# Side-chain substitutions in a nanobody modelled against a DUF1203 protein

The target was a DUF1203 domain-containing protein from Kordiimonas.

Target sequence: MTFVVTGLDAGQFEHLYGLSDDELMAKGARAYVSDAHPGFPCRVQLKDMQPGSRVILLNYAHLDVPTPYNSKHAIFVTDGAVTQTPEPGQVPEILKIRQLVSLRAFDAAHMMVDARVVAGNETADIVRSLFADQQVSYIHAHTAGRGCYLARIDRA

Starting nanobody, numbered sequentially: QVQLVESGGGLVQPGGSLRLSCAASGFTLSGHSMSWVRQAPGEGFEWVSSIGFEEDTYDGDSAKGRFTTSRDDAKNTLYLQMSNLQPEDTGVYYCATGGSEGDVEKYGSWGQGTQVTVSS

Modelled complex:
């Protein structure tokens, strides 16, 4: 069986690109210049940006559903990010590079039915294991400590 | 004007514990990646661990399972809790801004360091 990891579409964020720090602040966002790698995972480009990149921190509703799991969290998007489309079975850098990643499995009613915290380089194997349970509809990947949303994973 | 001051080092027996502190002034820690780096006598710098803006702590092989990096934003202070210390952990411990594992030379501001000595 195969899976696909989906990044966020750049179109959702283009209204923030190129804005000044004050303009971003007025929209509830903040600009940073990355100073480490890893440490600044871009949810559009599905990778951690190299030091010196301008990144935008914003609140994103990664699970906007009428269940107890409705949730949003702060995420980074690179200023000027371009949408990425990973191939089926490909685990992008944003997941592989993590020492730990939280994989949260949801059913079709948007209830969490399983979860694992694993090394980022084990993502493919654990995703396949989670999808072996037919009640699992999709998986969200999050950082293990702060719980920030990283990416969505579907069966391909 | 940016200043990092390490403290909490000292002499400890093998198997002991220490908690290092890094007090920051002139900037806000919460907006930066921070790292602990150490240098044994006569050796180069070894990256110990990092804590990022959004990233969990990112530990080097020497720290994994024994050291915990944390920060207290209200006190603008970075911490390294070290446990089960061994003689090979002896060295000067620095905190620094930045966090690329393989590129300690490109870190930003550095503290003066605090000595950790593990011996019986």
């Amino acid at each position: 069986m195969t899976f696909v990891v989906t990044g966020l579409d750049a179109g959702q964020f283009e209204h923030l690109y190129g804005l000044s720090d004050d303009e971003l602040m007025a929209k509830g966002a903040r600009a940073y210049v990355s100073d480490a790698h890893p440490g600044f995972p871009c949810r559009v480009q599905l990778k951690d940006m190299q030091p010196g990149s301008r990144v935008i921190l914003l609140n994103y509703a990664h699970l906007d559903v009428p269940t107890p799991y409705n949730s949003k969290h702060a995420i980074f998007v690179t200023d000027g990010a371009v949408t990425q489309t990973p191939e089926p079975g490909q685990v992008p850098e944003i997941l592989k590079i993590r020492q730990l990643v939280s994989l949260r499995a949801f059913d079709a009613a948007h209830m969490m039915v399983d979860a694992r915290v694993v090394a980022g380089n084990e993502t493919a194997d654990i995703v396949r294991s989670l999808f072996a349970d037919q009640q699992v509809s999709y998986i969200h990947a999050h950082t293990a400590g702060r719980g920030c949303y990283l990416a969505r994973i579907d069966r391909a | 004007q940016v200043q990092l001051v390490e403290s909490g080092g000292g002499l400890v027996q093998p198997g002991g514990s220490l908690r290092l502190s890094c007090a920051a002034s002139g900037f806000t820690l919460s907006g930066h990646s921070m790292s602990w780096v150490r240098q044994a006598p006569g050796e180069g710098f070894e990256w110990v661990s990092s804590i990022g803006f959004e990233e969990d702590t990112y530990d080097g092989d020497s720290a994994k399972g024994r050291f915990t990096t944390s920060r207290d934003d209200a006190k603008n202070t970075l911490y390294l809790q070290m446990s089960n210390l061994q003689p090979e952990d002896t060295g000067v411990y620095y905190c620094a801004t930045g966090g690329s594992e393989g590129d300690v030379e490109k870190y930003g501001s550095w503290g003066q360091g605090t000595q950790v000595t593990v011996s019986s």

Binding was never measured; all structures and outcomes described here were computed.

## CDR2 and its flanking loops

The first trial combined Y58K in CDR2 with G99W in CDR3. Y58 had packed against target P38 and Q99, while G99 had grazed target D35, A36 and H37. The variant was predicted to be a poorer binder than the starting design, which remained the reference. It had no reliable placement, perhaps because lysine lacked the flat packing face of the ring or tryptophan crowded the target loop.

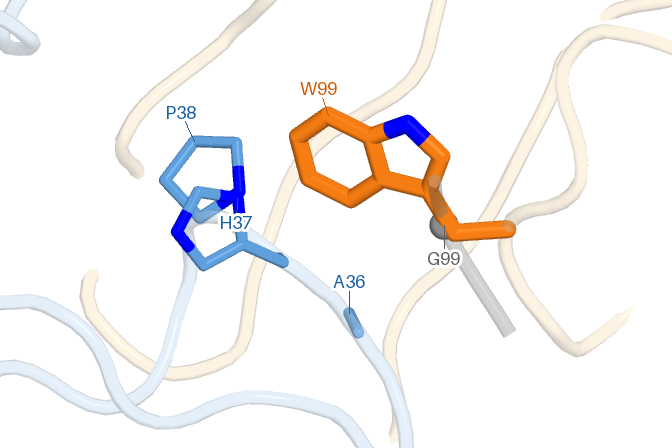
G99W beside target A36, H37 and P38, with the old side chain in gray, the new in orange and target residues in blue. Throughout, dashed lines are the polar contacts of just the one model drawn; only those that persist from model to model count as bonds in the text.

F53L was next paired with S100Y. F53, in CDR2, had nestled among target Y32, F40, L57 and F76, its backbone hydrogen-bonding to target R146; S100, in CDR3, had bonded to the backbone of target H37. The pair was predicted to reduce affinity and was dropped. The binding mode became uncertain. Leucine may have fitted the aromatic pocket less well, although the bulk of Y100 could equally have been responsible.

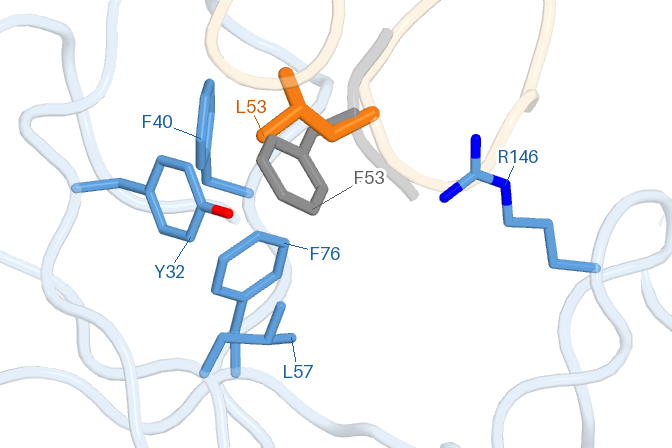
F53L among target Y32, F40, L57, F76 and R146.

E54Y and D56T both altered CDR2. E54 had formed a salt bridge with target R43 and packed against target P41, F76 and C148, while D56 had hydrogen-bonded to the backbone of target G145 and R146. Predicted binding decreased, and the reference stood. No dependable complex emerged, plausibly because acidic groups had been removed from an arginine-rich surface.

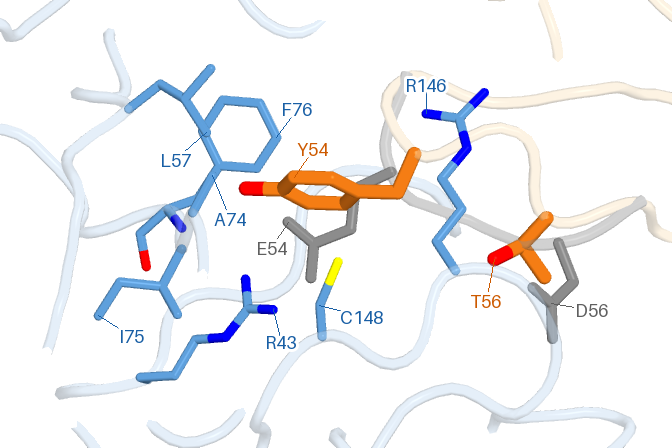
E54Y and D56T, laid onto the earlier pose, near target R43, F76, R146 and C148.

The following trial joined G31L in CDR1 to Y58F. G31 had only brushed target Y32, and Y58 had rested on target P38 and Q99. This variant behaved in the model as an improved binder and became the reference. L31 made no lasting contact, whereas F58 packed against target P38, G39, I97 and R98. Binder D56 now reached target R98 and binder T57 hydrogen-bonded to target Q99, although S33, F53 and S100 each gave up some contact. Losing the hydroxyl may have suited this partly nonpolar patch, but Y58F was not tested alone.

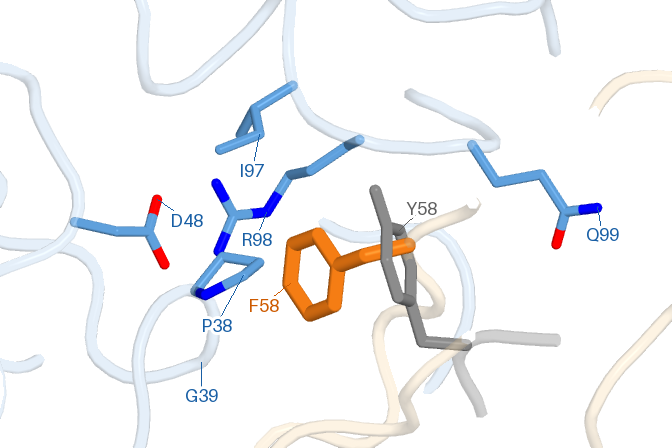
Y58F near target P38, G39, I97, R98 and Q99.

## The target's D35–H37 loop

S33W in CDR1 was combined with G99S. In the new reference, S33 had lightly touched target D35, A36 and F40, and G99 had made backbone-to-backbone hydrogen bonds with target D35 and H37. The substitutions were predicted to reduce affinity sharply and were discarded. The model could not place the binder with confidence, suggesting that this close approach left little room for larger side chains.

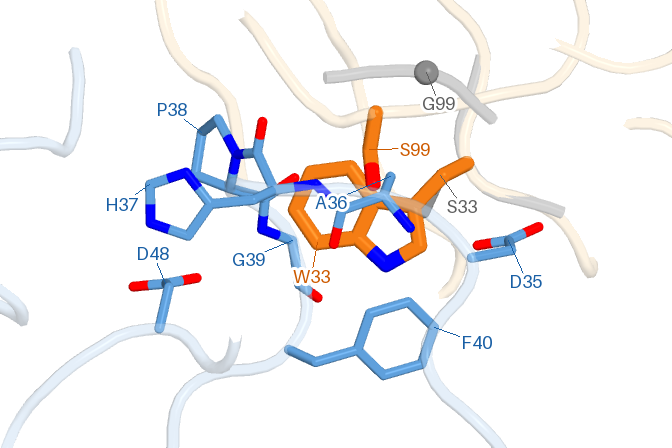
S33W and G99S, laid onto the earlier pose, beside target D35, A36, H37 and F40.

G98I and G99R replaced adjacent CDR3 glycines. G98 had skimmed target D35 and A36, next to the backbone bonds of G99. Predicted binding fell steeply, leaving the reference unchanged. No credible pose remained. Glycine permits tight approaches and unusual backbone angles, and either replacement could have denied the loop these.

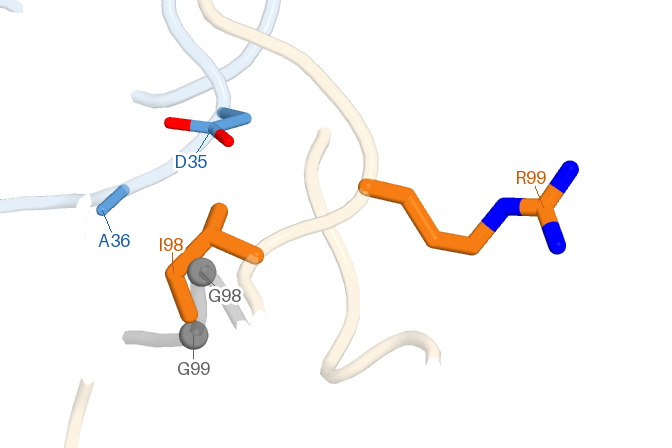
G98I and G99R, laid onto the earlier pose, beside target D35 and A36.

## The CDR2 contact surface and surrounding positions

E55A in CDR2 was tried with G102D in CDR3. E55 had packed against target R146 and formed a salt bridge with it, while G102 had no persistent contact. The variant was modelled as a better binder and was adopted as the reference. A55 still packed against target R146, and D102 stayed clear of the target. The salt bridge thus appeared dispensable, but the contacts did not explain the gain.

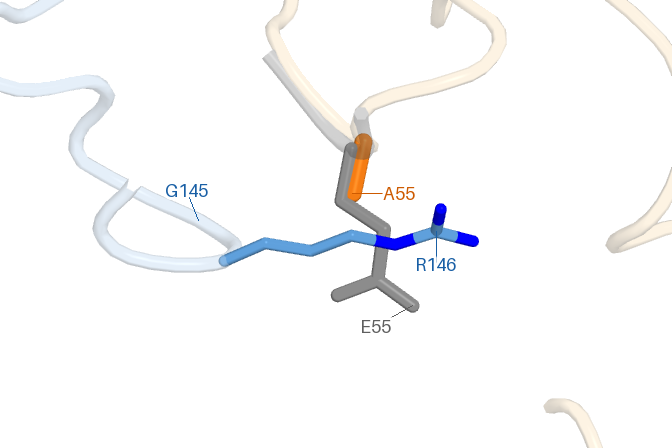
E55A beside target G145 and R146.

L31V and S33A both changed CDR1. L31 had lacked a stable contact, whereas S33 now hydrogen-bonded to target D35 through both backbone and side chain. The pair was predicted to be strongly affinity-reducing and was not kept. The complex was poorly defined. Loss of the serine hydroxyl or a reshaping of the loop by branched valine might have contributed, but the trial could not separate them.

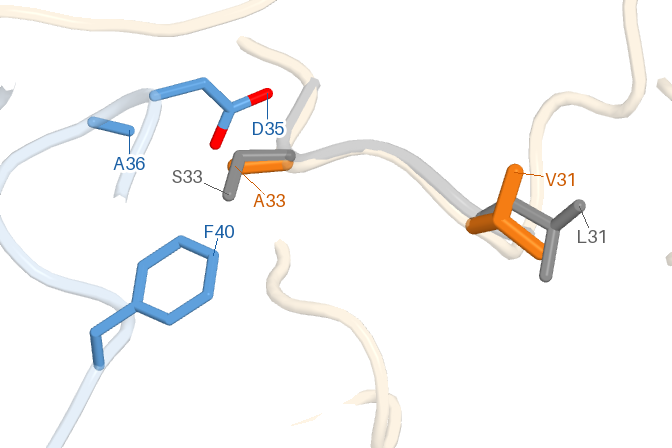
S33A and L31V, laid onto the earlier pose, near target D35, A36 and F40.

G52Y and F58W enlarged two CDR2 residues. G52 had just reached target G39, and F58 had lain against target P38, G39, I97 and R98. Computed binding decreased greatly, so the reference was retained. Y52 packed against target A36, P38 and G39, and W58 against target P38, I97, R98 and Q99. Binder D59 gained a backbone bond to target Q99, but D56 lost its packing on target R98 and T57 its bonds to target Q99. The added bulk probably displaced this stretch of CDR2.

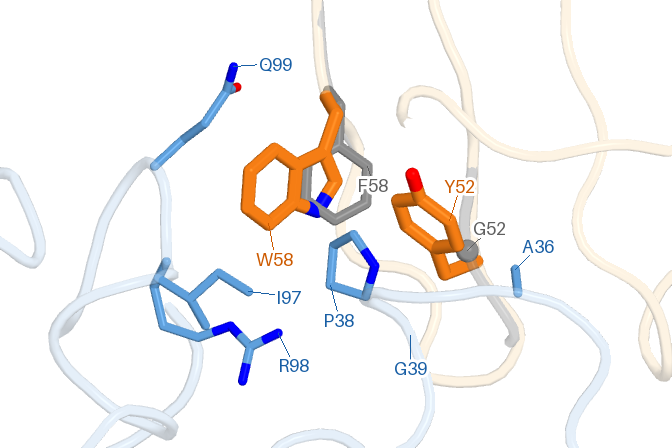
F58W and G52Y near target A36, P38, G39, I97, R98 and Q99, with the old binder laid onto the new pose.

D56Q was then coupled with E101T in CDR3. D56 had packed against target R98 and T143, forming a salt bridge with the arginine, while E101 had made glancing contact with target H37. The variant was predicted to be a severely compromised binder and was set aside. Its position on the target was unresolved. Neutral glutamine could not supply the salt bridge, a plausible cause, though E101T also removed a charge.

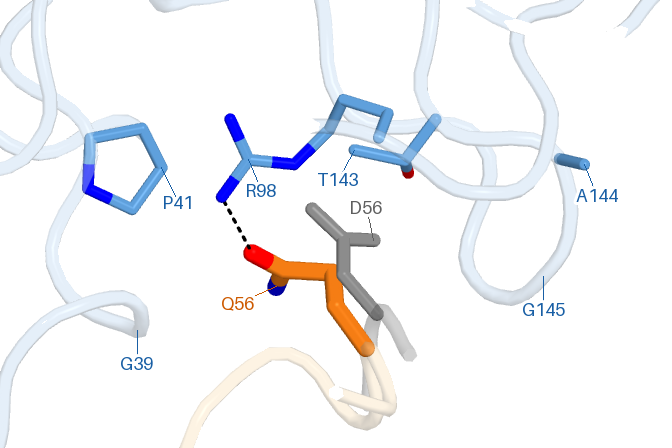
D56Q near target R98, T143, A144 and G145.

F53P and A55P introduced prolines into CDR2. F53 had contacted target Y32, F40 and F76 and bonded through its backbone to target R146, against which A55 had packed. A large loss of affinity was predicted, and neither was kept. No trustworthy pose was found. Proline restricts the backbone and lacks an amide hydrogen, so the turn may have been distorted as well as deprived of its aromatic ring.

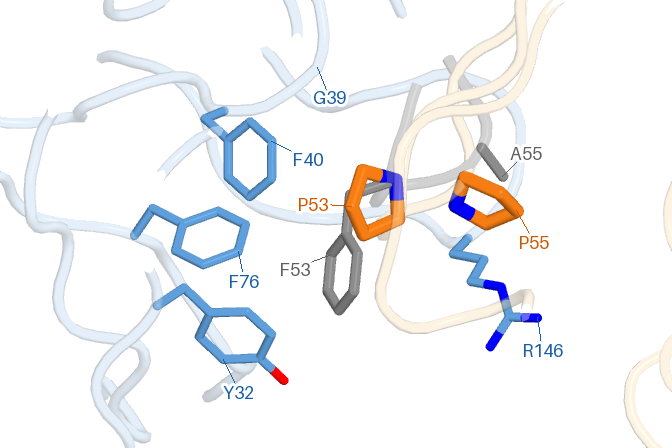
F53P and A55P near target Y32, G39, F40, F76 and R146.

D59S in CDR2 accompanied G99N. D59 had hydrogen-bonded to target Q99, and binder G99 to the backbone of target D35 and H37. Predicted binding dropped markedly, and the reference held. The binder had no secure placement. Every replacement of G99 had now shared this result, consistent with a need for glycine, although each had come with another substitution.

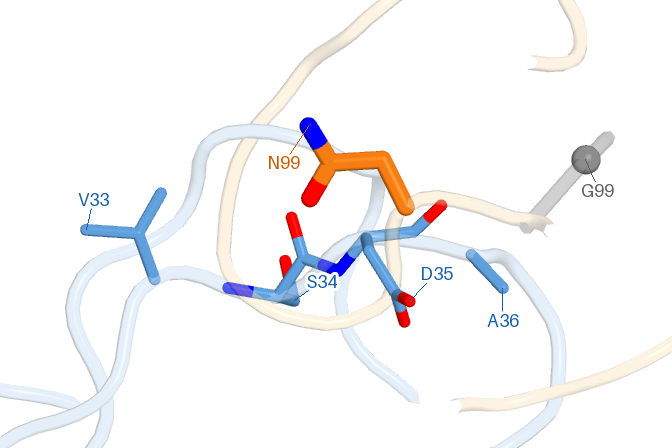
G99N, laid onto the earlier pose, beside target V33, S34, D35 and A36.

D56Y and D59Q removed the aspartates that had engaged target R98 and Q99, respectively. The variant was modelled as a much poorer binder and was abandoned. Its pose was again doubtful. Threonine, glutamine and tyrosine at binder position 56 had all accompanied losses, suggesting, without isolating, a preference for the short acidic side chain.

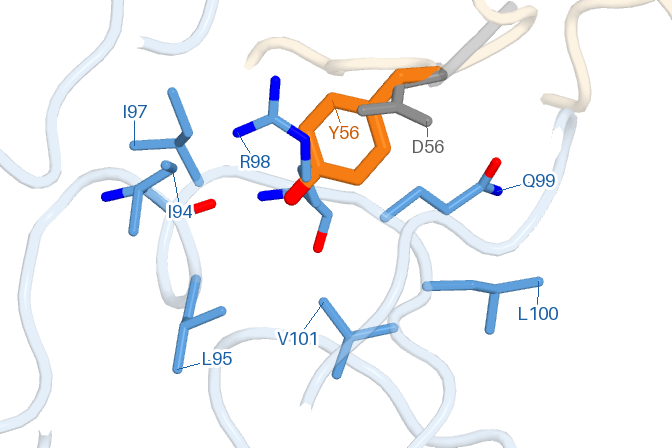
D56Y, laid onto the earlier pose, near target I97, R98, Q99 and L100.

## The surface around target F40

S33A was revisited with G108K in CDR3. S33 had hydrogen-bonded to target D35, while G108 had no regular contact. The pair was predicted to enhance affinity greatly, and the variant became the reference. A33 kept the backbone bond to target D35 and packed against target A36 and F40; K108 made no sustained contact. Binder H32 and G98 also engaged target D35, and binder S50 met target P38. A methyl group may have suited this tight nonpolar spot, but the opposite result with L31V showed that the outcome depended on the accompanying substitution.

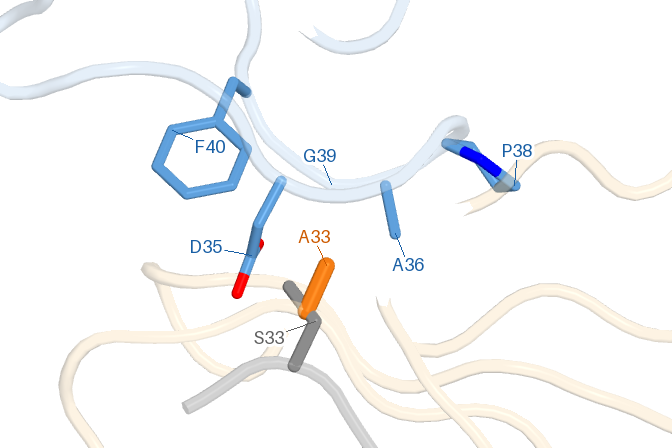
S33A beside target D35, A36, P38, G39 and F40.

F53Y was combined with T97R at the base of CDR3. F53 had packed among target Y32, F40, L57 and F76, with backbone bonds to target G39 and R146; T97 had grazed target D35 and A36. Predicted binding declined substantially, and the reference was kept. Y53 retained the backbone bonds and hydrogen-bonded to target Y32 but lost target L57, while R97 only brushed target D35. Binder H32 and A33 lost contacts with the target's D35–A36 segment, as framework F67 and T68 bonded to target Q99. Either the hydroxyl or the long arginine may have tilted the binder.

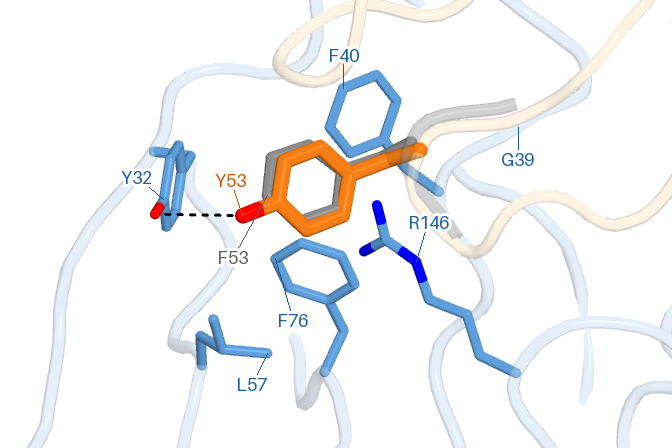
F53Y among target Y32, G39, F40, L57, F76 and R146.

## The assembled interface

The best design carried G31L, S33A, E55A, Y58F, G102D and G108K. It was predicted to bind far better than the starting nanobody, with a confidently modelled interface.

Final sequence: QVQLVESGGGLVQPGGSLRLSCAASGFTLSLHAMSWVRQAPGEGFEWVSSIGFEADTFDGDSAKGRFTTSRDDAKNTLYLQMSNLQPEDTGVYYCATGGSEDDVEKYKSWGQGTQVTVSS

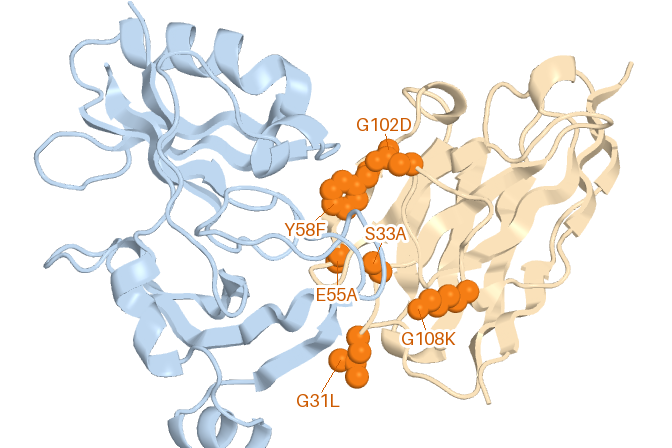
The final complex, with the target in pale blue, the binder in pale orange and side chains differing from the start as orange spheres.

Because substitutions were always paired, individual preferences remained inferences. The predictions favored phenylalanine at binder position 53, in the pocket of target Y32, F40, L57 and F76, and at 58, against target P38 and I97. They favored acidic binder residues at 54 and 56, facing target R43 and R98, and polar T57 and D59 beside target Q99. Along the target's D35–H37 loop they favored small residues: alanine at binder position 33, in the context of L31 and K108, and glycines at 98 and 99 that allowed backbone pairing. They weighed against added bulk at binder positions 33, 52, 98 and 99, prolines in the CDR2 turn, loss of the charges at 54 and 56, and other rings in place of either phenylalanine.